User: The target is a TerB family tellurite resistance protein from Pseudomonadota.

Target sequence: MHPIHDVDVLLLLACSLAAKRRPADATGIMAAIDLVQGNIPAEDKLVDAFARLGRAGLIVGEEDAVSLTAAAESLIGSLPKKGENDQRLFELRGLLGAYQPAGEAPAVEVSAESLRAALLAHRAAAKGAGKNLLVPKPRPETTQARPGQRQRKPMPKQRKR

Starting minibinder: SYEDQIDEYFYEMQKIAANNPEARRRAFKLYVIYRKVRQNEEKLKKLVEELKIQHEEMKAAAQ

In silico complex, binder last:
Amino acid sequence: MHPIHDVDVLLLLACSLAAKRRPADATGIMAAIDLVQGNIPAEDKLVDAFARLGRAGLIVGEEDAVSLTAAAESLIGSLPKKGENDQRLFELRGLLGAYQPAGEAPAVEVSAESLRAALLAHRAAAKGAGKNLLVPKPRPETTQARPGQRQRKPMPKQRKR
Amino acid sequence: SYEDQIDEYFYEMQKIAANNPEARRRAFKLYVIYRKVRQNEEKLKKLVEELKIQHEEMKAAAQ
Repeated sequence: MHPIHDVDVLLLLACSLAAKRRPADATGIMAAIDLVQGNIPAEDKLVDAFARLGRAGLIVGEEDAVSLTAAAESLIGSLPKKGENDQRLFELRGLLGAYQPAGEAPAVEVSAESLRAALLAHRAAAKGAGKNLLVPKPRPETTQARPGQRQRKPMPKQRKR
Repeated sequence: SYEDQIDEYFYEMQKIAANNPEARRRAFKLYVIYRKVRQNEEKLKKLVEELKIQHEEMKAAAQ
């Protein structure tokens, strides 16, 4: 698959994380992108990436949910199971470079408006649960290095009497 | 265009390094640097917007 855009690699990995158990909605995909790299690409770049990954036969979309094709699952399954997100992105980029689509597949059409709404929903959920919810718990294989730690001492929200 | 050039370099370097662990490790280090440069670029864009706001407020206060 050539040319490769960074947003394509990121979006494919994020879809794989968000769609583990069932097709992912856009809000779950936004959360996965944020987990992988901590900033979210512009909506117009994501619209183009959804379309490119669909045409490449790597994702399929239905209304408001996205899932991986067998080809994409094979690429994701080739990734090292352990490792930092930068390593997984780098390896996936290499696999995409060698990937040859079997033919034309339908683009996945996602509007910039729906992506904006999903981003705002993700941010609202994160803000409401910012102290309680840290999504990392995947399979804590290693000891945690708390990511971008915020040394700020959190004030207990509980107002004690 | 810089993004297009960088994409072409990583595309070629990953092909060249496919069977060379040392070359893969070097390419990966450059990839990590590239990702940090992109993150810093976003931080600079945010700083420019803040500077614009503060500059206008300072000008208004001086009037």

All structures and outcomes here come from computation, not from experiment.

Does Y11R+F28V turn this into a better or a worse binder?

Expert: A worse binder, by prediction. In the binder's first helix, Y11 rests against target H2 and G97, whereas arginine only hydrogen-bonds to H2, and binder E8 loses its own bond to that histidine. In the second helix, V28 reaches target D86, Q87 and F90 just as F28 does, but with a smaller side chain. New contacts, including a hydrogen bond from binder Y31 to target D6, apparently fail to compensate for the missing rings.

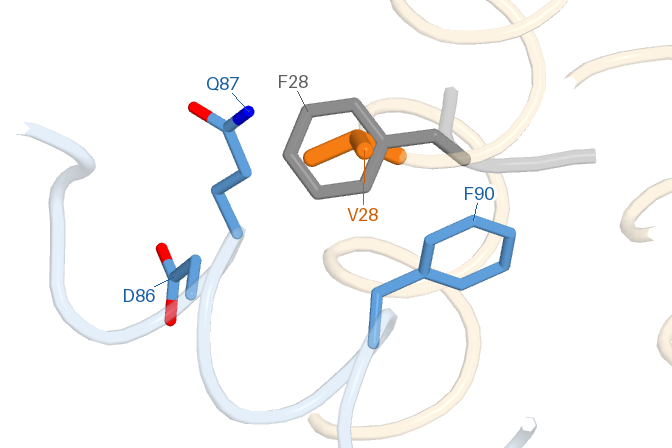
F28V beside target D86, Q87 and F90, with the old side chain in gray, the new one in orange and target residues in blue. Dashes in these pictures mark polar contacts in a single prediction; the discussion ignores those that don't recur across predictions.

User: Quick check on Y11H+F28H: gain, loss, or wash?

Expert: A predicted loss against the starting design. Binder H11 still touches target G97 but no longer H2, and the bond from binder E8 to that histidine goes too. Binder H28 gains a hydrogen bond to target Q87 but leaves D86. Smaller, more polar rings may cover this surface less well.

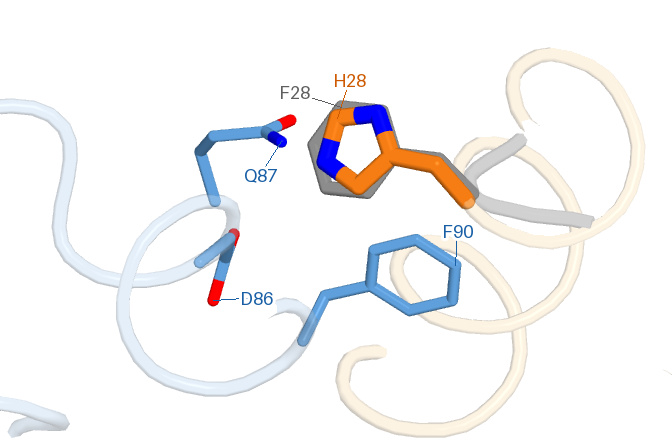
F28H with target D86, Q87 and F90.

User: Is R24Y+Y31I likely to make the binder stickier toward the target?

Expert: No, it is predicted to be far less sticky. In the starting design, binder R24 forms a salt bridge with target E91, and binder Y31 lies against target L89 and F90. The variant cannot be placed reliably, so its contacts are unknown. Tyrosine lacks the charge for that bridge, and isoleucine may fit the hydrophobic patch less well than a ring.

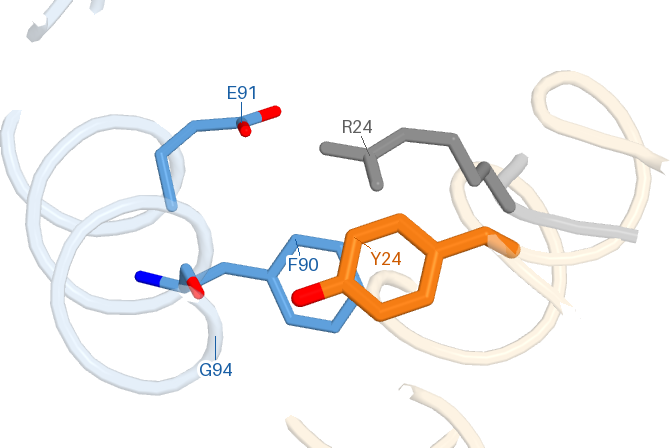
R24Y, with the variant laid onto the earlier design's pose, near target F90, E91 and G94.

User: Verdict on Y31I+Y34K?

Expert: Strongly detrimental in the model. The binder gives up both the Y31 ring beside target L89 and F90 and the Y34 ring that touches and hydrogen-bonds to target D6. Lysine could in principle pair with that aspartate, but no dependable binding arrangement emerges to show it doing so.

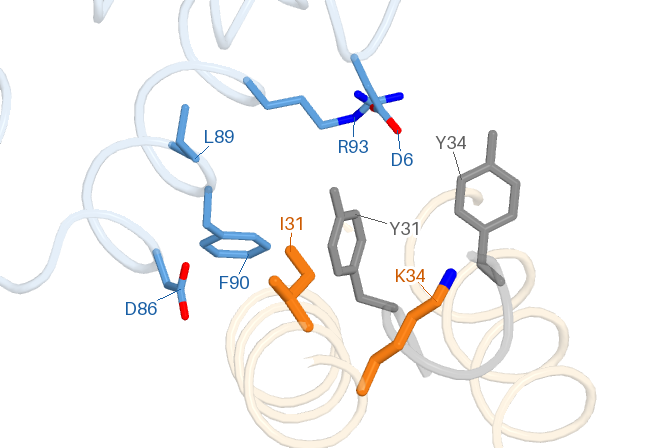
Y31I+Y34K among target D6, D86, L89, F90 and R93.

User: Evaluate the effect of E8S+Y34P on affinity.

Expert: Predicted affinity decreases sharply. Binder E8 and Y34 hydrogen-bond to target H2 and D6 respectively, and neither replacement keeps a lasting contact. Binder D7 gains a backbone hydrogen bond to target R93 but also sits near the like charge of target D6. Proline may additionally distort the second helix, since it cannot donate a backbone hydrogen bond.

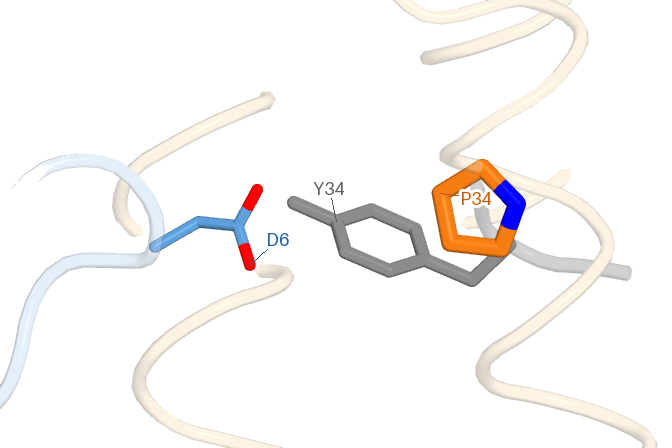
Y34P next to target D6.

User: What is your best estimate: does Q14Y+F28Q strengthen, weaken or preserve binding?

Expert: It weakens it greatly, by this computed estimate. Binder Q14 nestles against target F90, R93 and G94 and hydrogen-bonds to the backbone of F90, a residue that binder F28 also touches. The variant's position is uncertain. Tyrosine may be too bulky for the glutamine's place, while Q28 removes an aromatic partner for target F90.

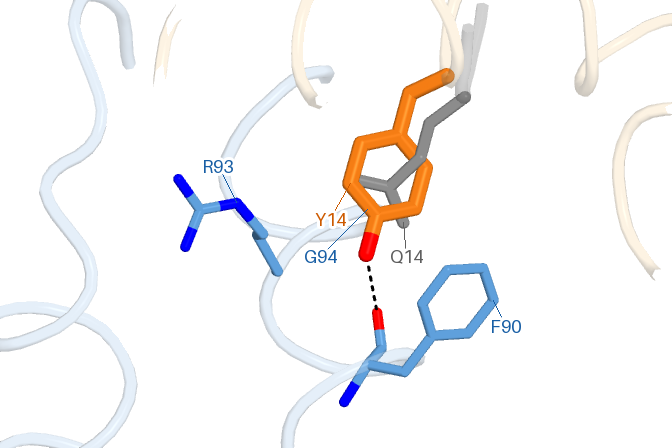
Q14Y with target F90, R93 and G94.

User: Does Y31I+R35T make a better or a worse binder?

Expert: A much worse one, the prediction says. Binder R35 forms a salt bridge with target D86 and a hydrogen bond with Q37, which short, neutral threonine is poorly equipped to replace. The binder's Y31 ring is gone as well. Without a trustworthy model of the complex, the contacts cannot show which loss matters more.

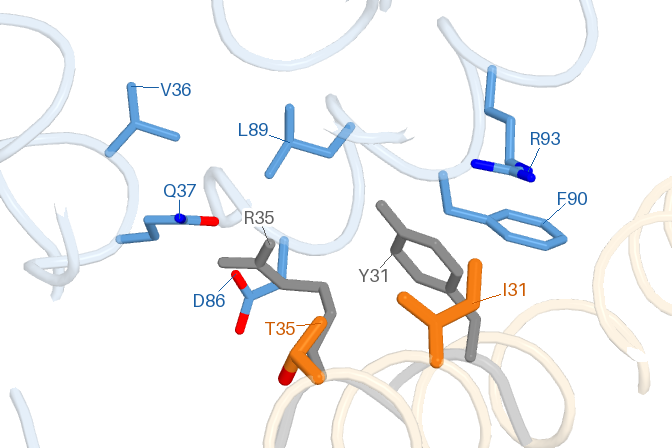
Y31I+R35T with target residues including Q37, D86, L89 and F90.

User: A27R+Y31V: gain, loss, or wash?

Expert: A large predicted loss, with no settled placement on the target. Binder A27 and Y31 both touch target F90 in the starting design. Putting a long, charged side chain beside that ring while shrinking its aromatic neighbour plausibly spoils the hydrophobic fit.

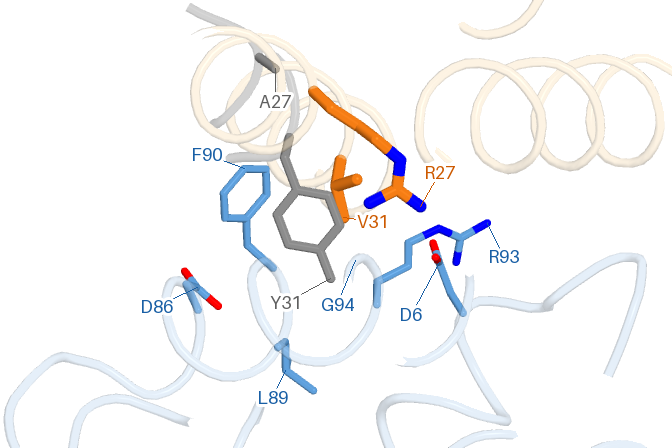
A27R+Y31V with target residues including L89, F90 and R93.

User: Is Q14I+F28L likely to make the binder stickier?

Expert: No, it is expected to be far less sticky, and its docking is unresolved. Isoleucine's side chain cannot reproduce the hydrogen bond from binder Q14 to the backbone of target F90. Leucine lacks the flat face that binder F28 offers target D86, Q87 and F90. Hydrophobicity alone seems insufficient here.

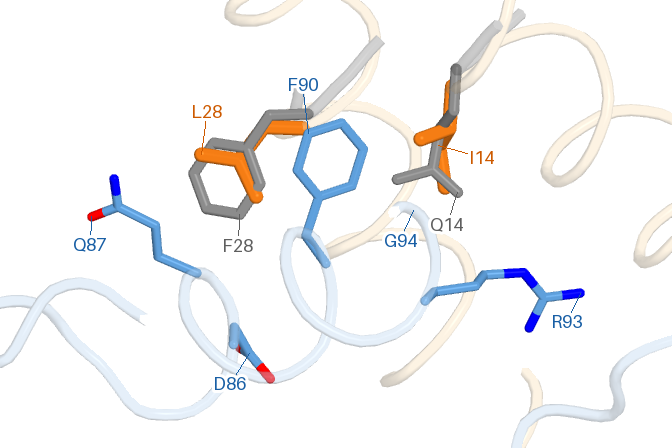
Q14I+F28L with target D86, Q87, F90, R93 and G94.

User: Verdict on D7E+E8N?

Expert: Beneficial, by prediction, and this becomes the best design so far. Binder E7 keeps the aspartate's salt bridge to target R93 and its packing and hydrogen bond with I4. It adds a hydrogen bond to target H2, contact with P3 and a backbone hydrogen bond to R93. Binder N8 merely grazes target H2, losing the bond E8 makes. The longer reach at position 7 may outweigh that loss, though neither mutation is tested alone.

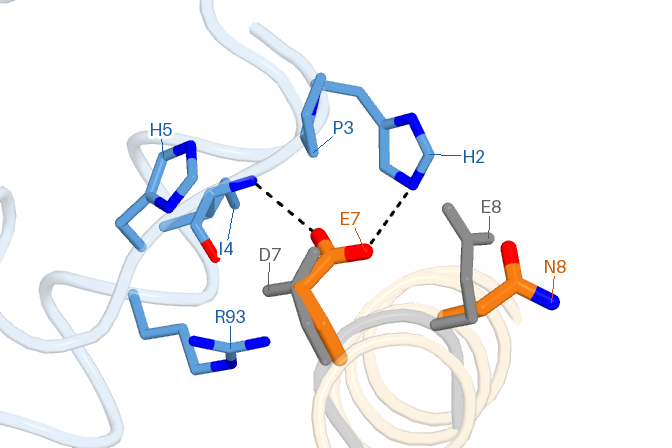
D7E+E8N with target H2, P3, I4, H5 and R93.

User: Evaluate the effect on affinity of adding F10I+Y34Q to that design.

Expert: Computed affinity falls steeply. Binder I10 sits against target R93, which F10 only brushes in this design. Binder Q34 keeps a hydrogen bond to target D6 but loses the tyrosine's packing. Elsewhere, binder Q14 slips off target G94 and binder V32 meets target D86. These modest shifts do not explain so large a drop.

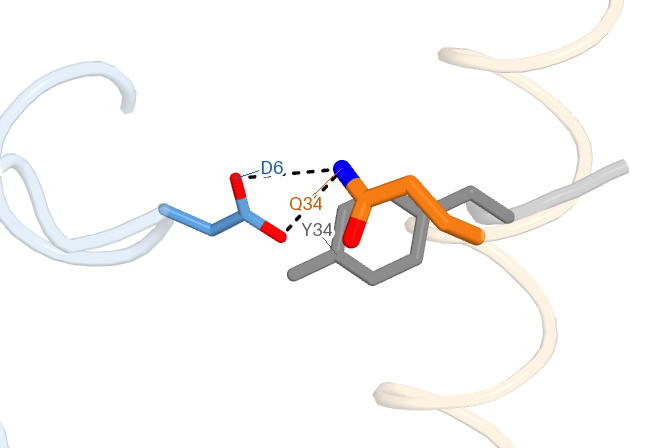
Y34Q near target D6, with the old binder laid onto the new pose.

User: Would you estimate that Q14E+F28L strengthens, weakens or preserves binding?

Expert: It weakens it severely, as modelled, leaving no reliable structure to inspect. Glutamate is shaped like binder Q14, but when charged it cannot donate a hydrogen bond to the backbone of target F90, and burying it may be costly. Leucine also removes the binder's F28 ring from beside that residue.

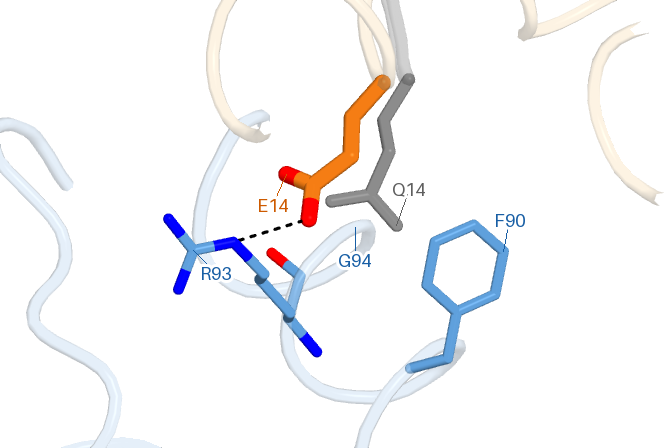
Q14E with target F90, R93 and G94.

User: Is the binder better or worse with Q14N+Y34R?

Expert: Far worse, according to the prediction. Asparagine keeps the amide of binder Q14 but may be too short to reach the backbone of target F90. Arginine replaces the binder tyrosine that meets target D6. Although those charges are complementary, the complex is too uncertain to show a salt bridge.

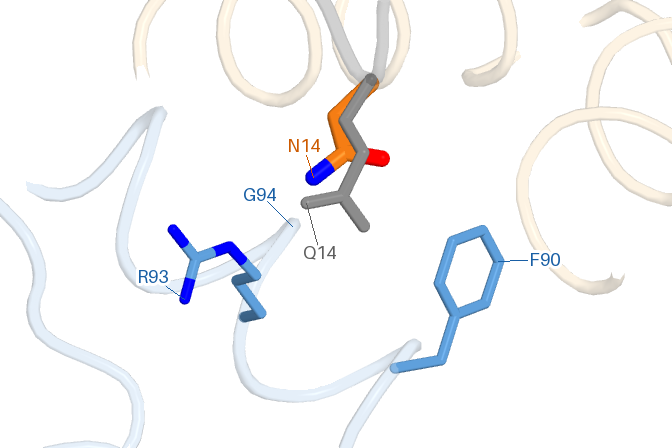
Q14N beside target F90, R93 and G94.

User: Quick check on Q14Y+Y34H: gain, loss, or wash?

Expert: A heavy loss in the model, with no clear binding geometry. The binder trades the amide that bonds to the backbone of target F90 for a bulky ring, and histidine may not reach target D6 as well as binder Y34 does. Either could contribute.

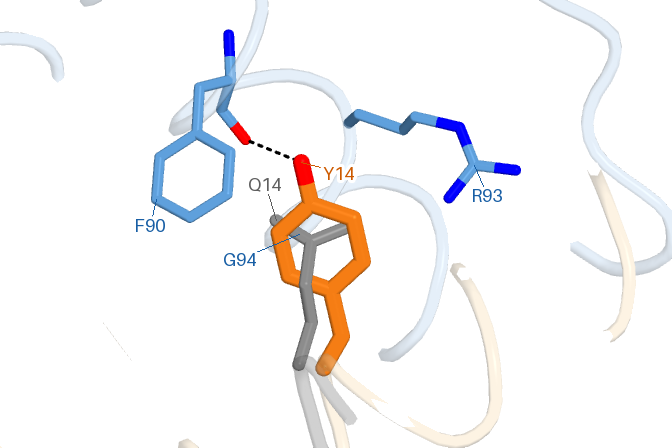
Q14Y near target F90, R93 and G94.

User: Is A27L+E50L likely to make the binder stickier?

Expert: Yes, it is predicted to be stickier, and both mutations join D7E+E8N in the best design so far. Binder L27 touches target F90 as alanine does, probably covering more of the ring. Position 50, in the binder's third helix, has no persistent target contact before or after, though an indirect effect is possible. Binder E3 gains a salt bridge to target K45, while binder E7 exchanges its bonds to target H2 and I4 and its contact with P3 for contact with H5 and a bond to the D6 backbone.

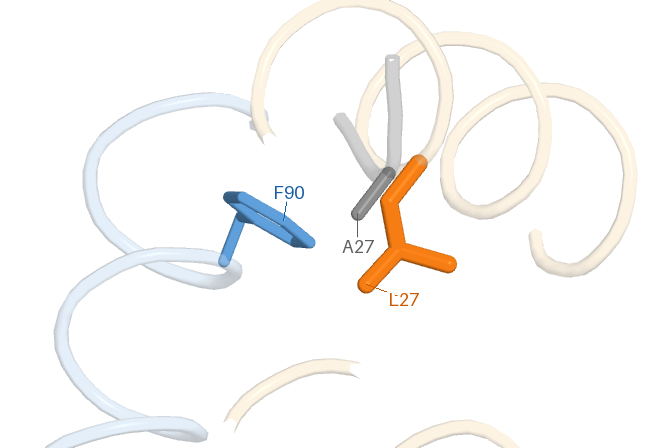
A27L beside target F90.

User: Verdict on adding Q14Y+R38K?

Expert: Highly detrimental, by prediction. In the best design so far, binder Q14 hydrogen-bonds to the backbones of target F90 and G94, and R38, in a binder loop, bonds to target N39. The variant has no credible placement. Tyrosine probably cannot mimic the amide, and lysine offers less reach than arginine.

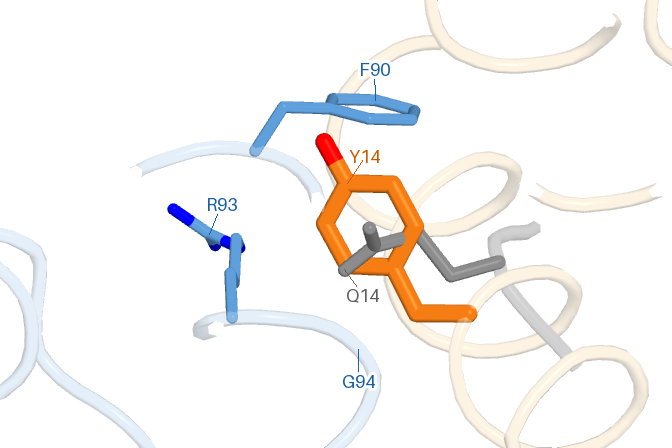
Q14Y alongside target F90, R93 and G94.

User: Evaluate the effect of R24I+Y34F on affinity.

Expert: Modelled affinity decreases greatly. Isoleucine removes the charge that pairs binder R24 with target E91. Phenylalanine keeps the ring of binder Y34, which here simply rests on target D6. The lost salt bridge is thus a reasonable suspect, but the mutations come together and the new contacts cannot be established.

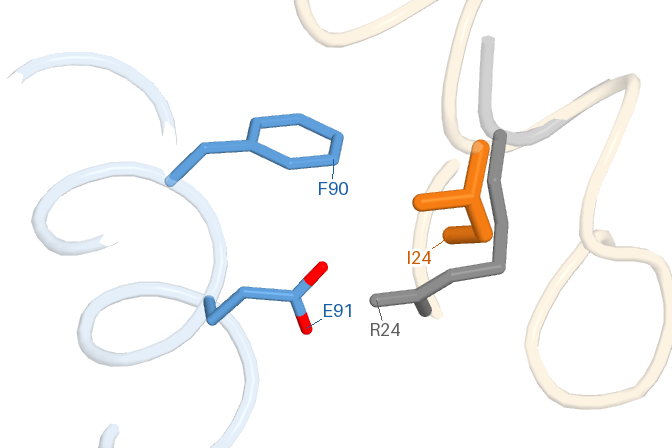
R24I, with the variant laid onto the earlier design's pose, near target F90 and E91.

User: Does Q14E+Y34H strengthen, weaken or preserve binding, in your estimate?

Expert: It is predicted to weaken it greatly. Binder E14 only skims target F90, R93 and G94, without glutamine's bonds to the backbone, and binder H34 hardly reaches target D6, where tyrosine packs. The binder also loses the E3 salt bridge to target K45 and the hydrogen bonds from its E7 and Y31 to target D6, suggesting a wider loosening.

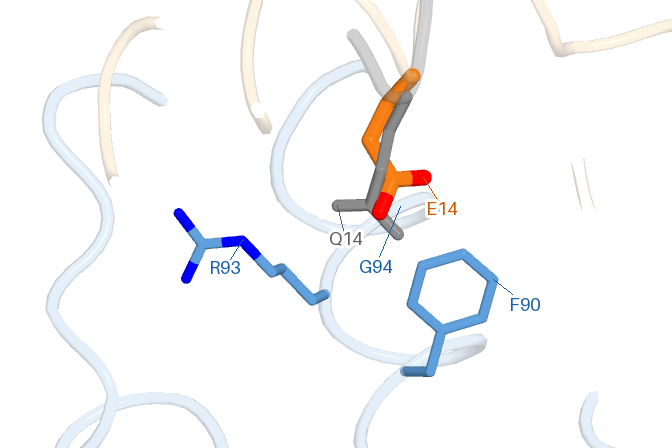
Q14E next to target F90, R93 and G94.

User: Does N8E+R24K give a better or a worse binder?

Expert: A better binder, by prediction, so both mutations are kept. Binder position 8 returns to glutamate, which presses against and hydrogen-bonds to target H2 where asparagine scarcely touches it. Binder K24 preserves the salt bridge to target E91. The recovered histidine contact may explain the gain, which comes even though binder E7 now lies near the like charge of target D6, but lysine could also contribute.

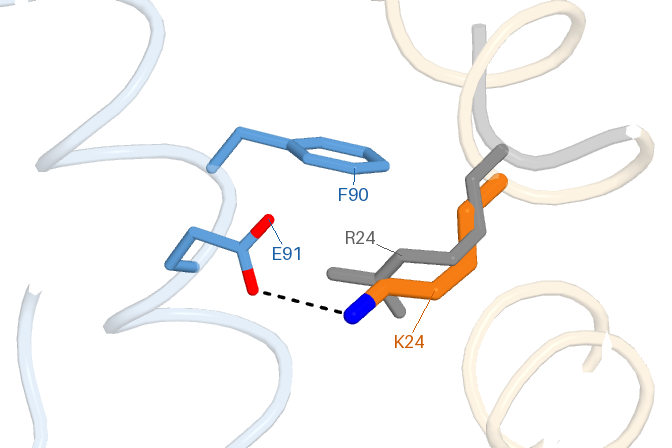
R24K with target F90 and E91.

User: Which design is best overall?

Expert: That last variant, which is predicted to bind far better than the starting design. With position 8 restored, its net mutations are D7E+R24K+A27L+E50L.

Final sequence: SYEDQIEEYFYEMQKIAANNPEAKRRLFKLYVIYRKVRQNEEKLKKLVELLKIQHEEMKAAAQ

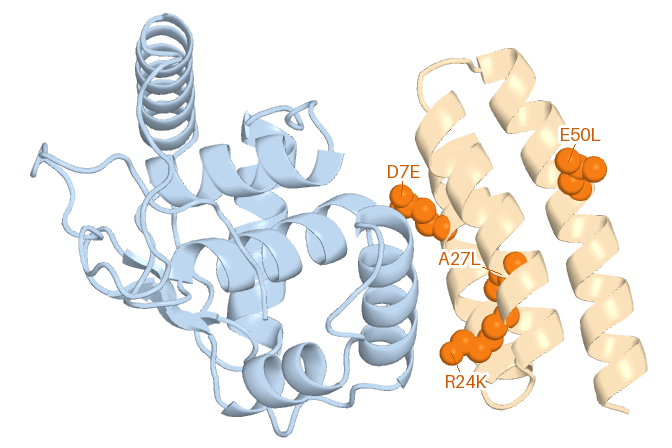
The whole final complex, with the target in pale blue, the binder in pale orange and side chains that differ from the start as orange spheres.

User: What does this target want from a binder?

Expert: The predictions favor surrounding target F90 with hydrophobic side chains: leucine at binder position 27 and aromatic rings at 28 and 31. They also favor glutamine at binder position 14, whose amide bonds to the backbone of target F90 and G94.

Near the target's N-terminus, they favor glutamates at binder positions 7 and 8, with binder Y11 against target H2, I4 and G97. Positive side chains suit the target's acidic residues: binder K24 pairs with target E91, binder R35 with target D6 and D86, and binder R38 with target D6.

Since all mutations come in pairs, single-position lessons remain inferences. With that caveat, the predictions argue against replacing binder Q14, losing the positive charge at 24 or 35, or swapping out the rings at 11, 28 and 31. They also favor keeping binder Y34: it is not among the final design's main contacts, yet every variant that replaces it fares far worse.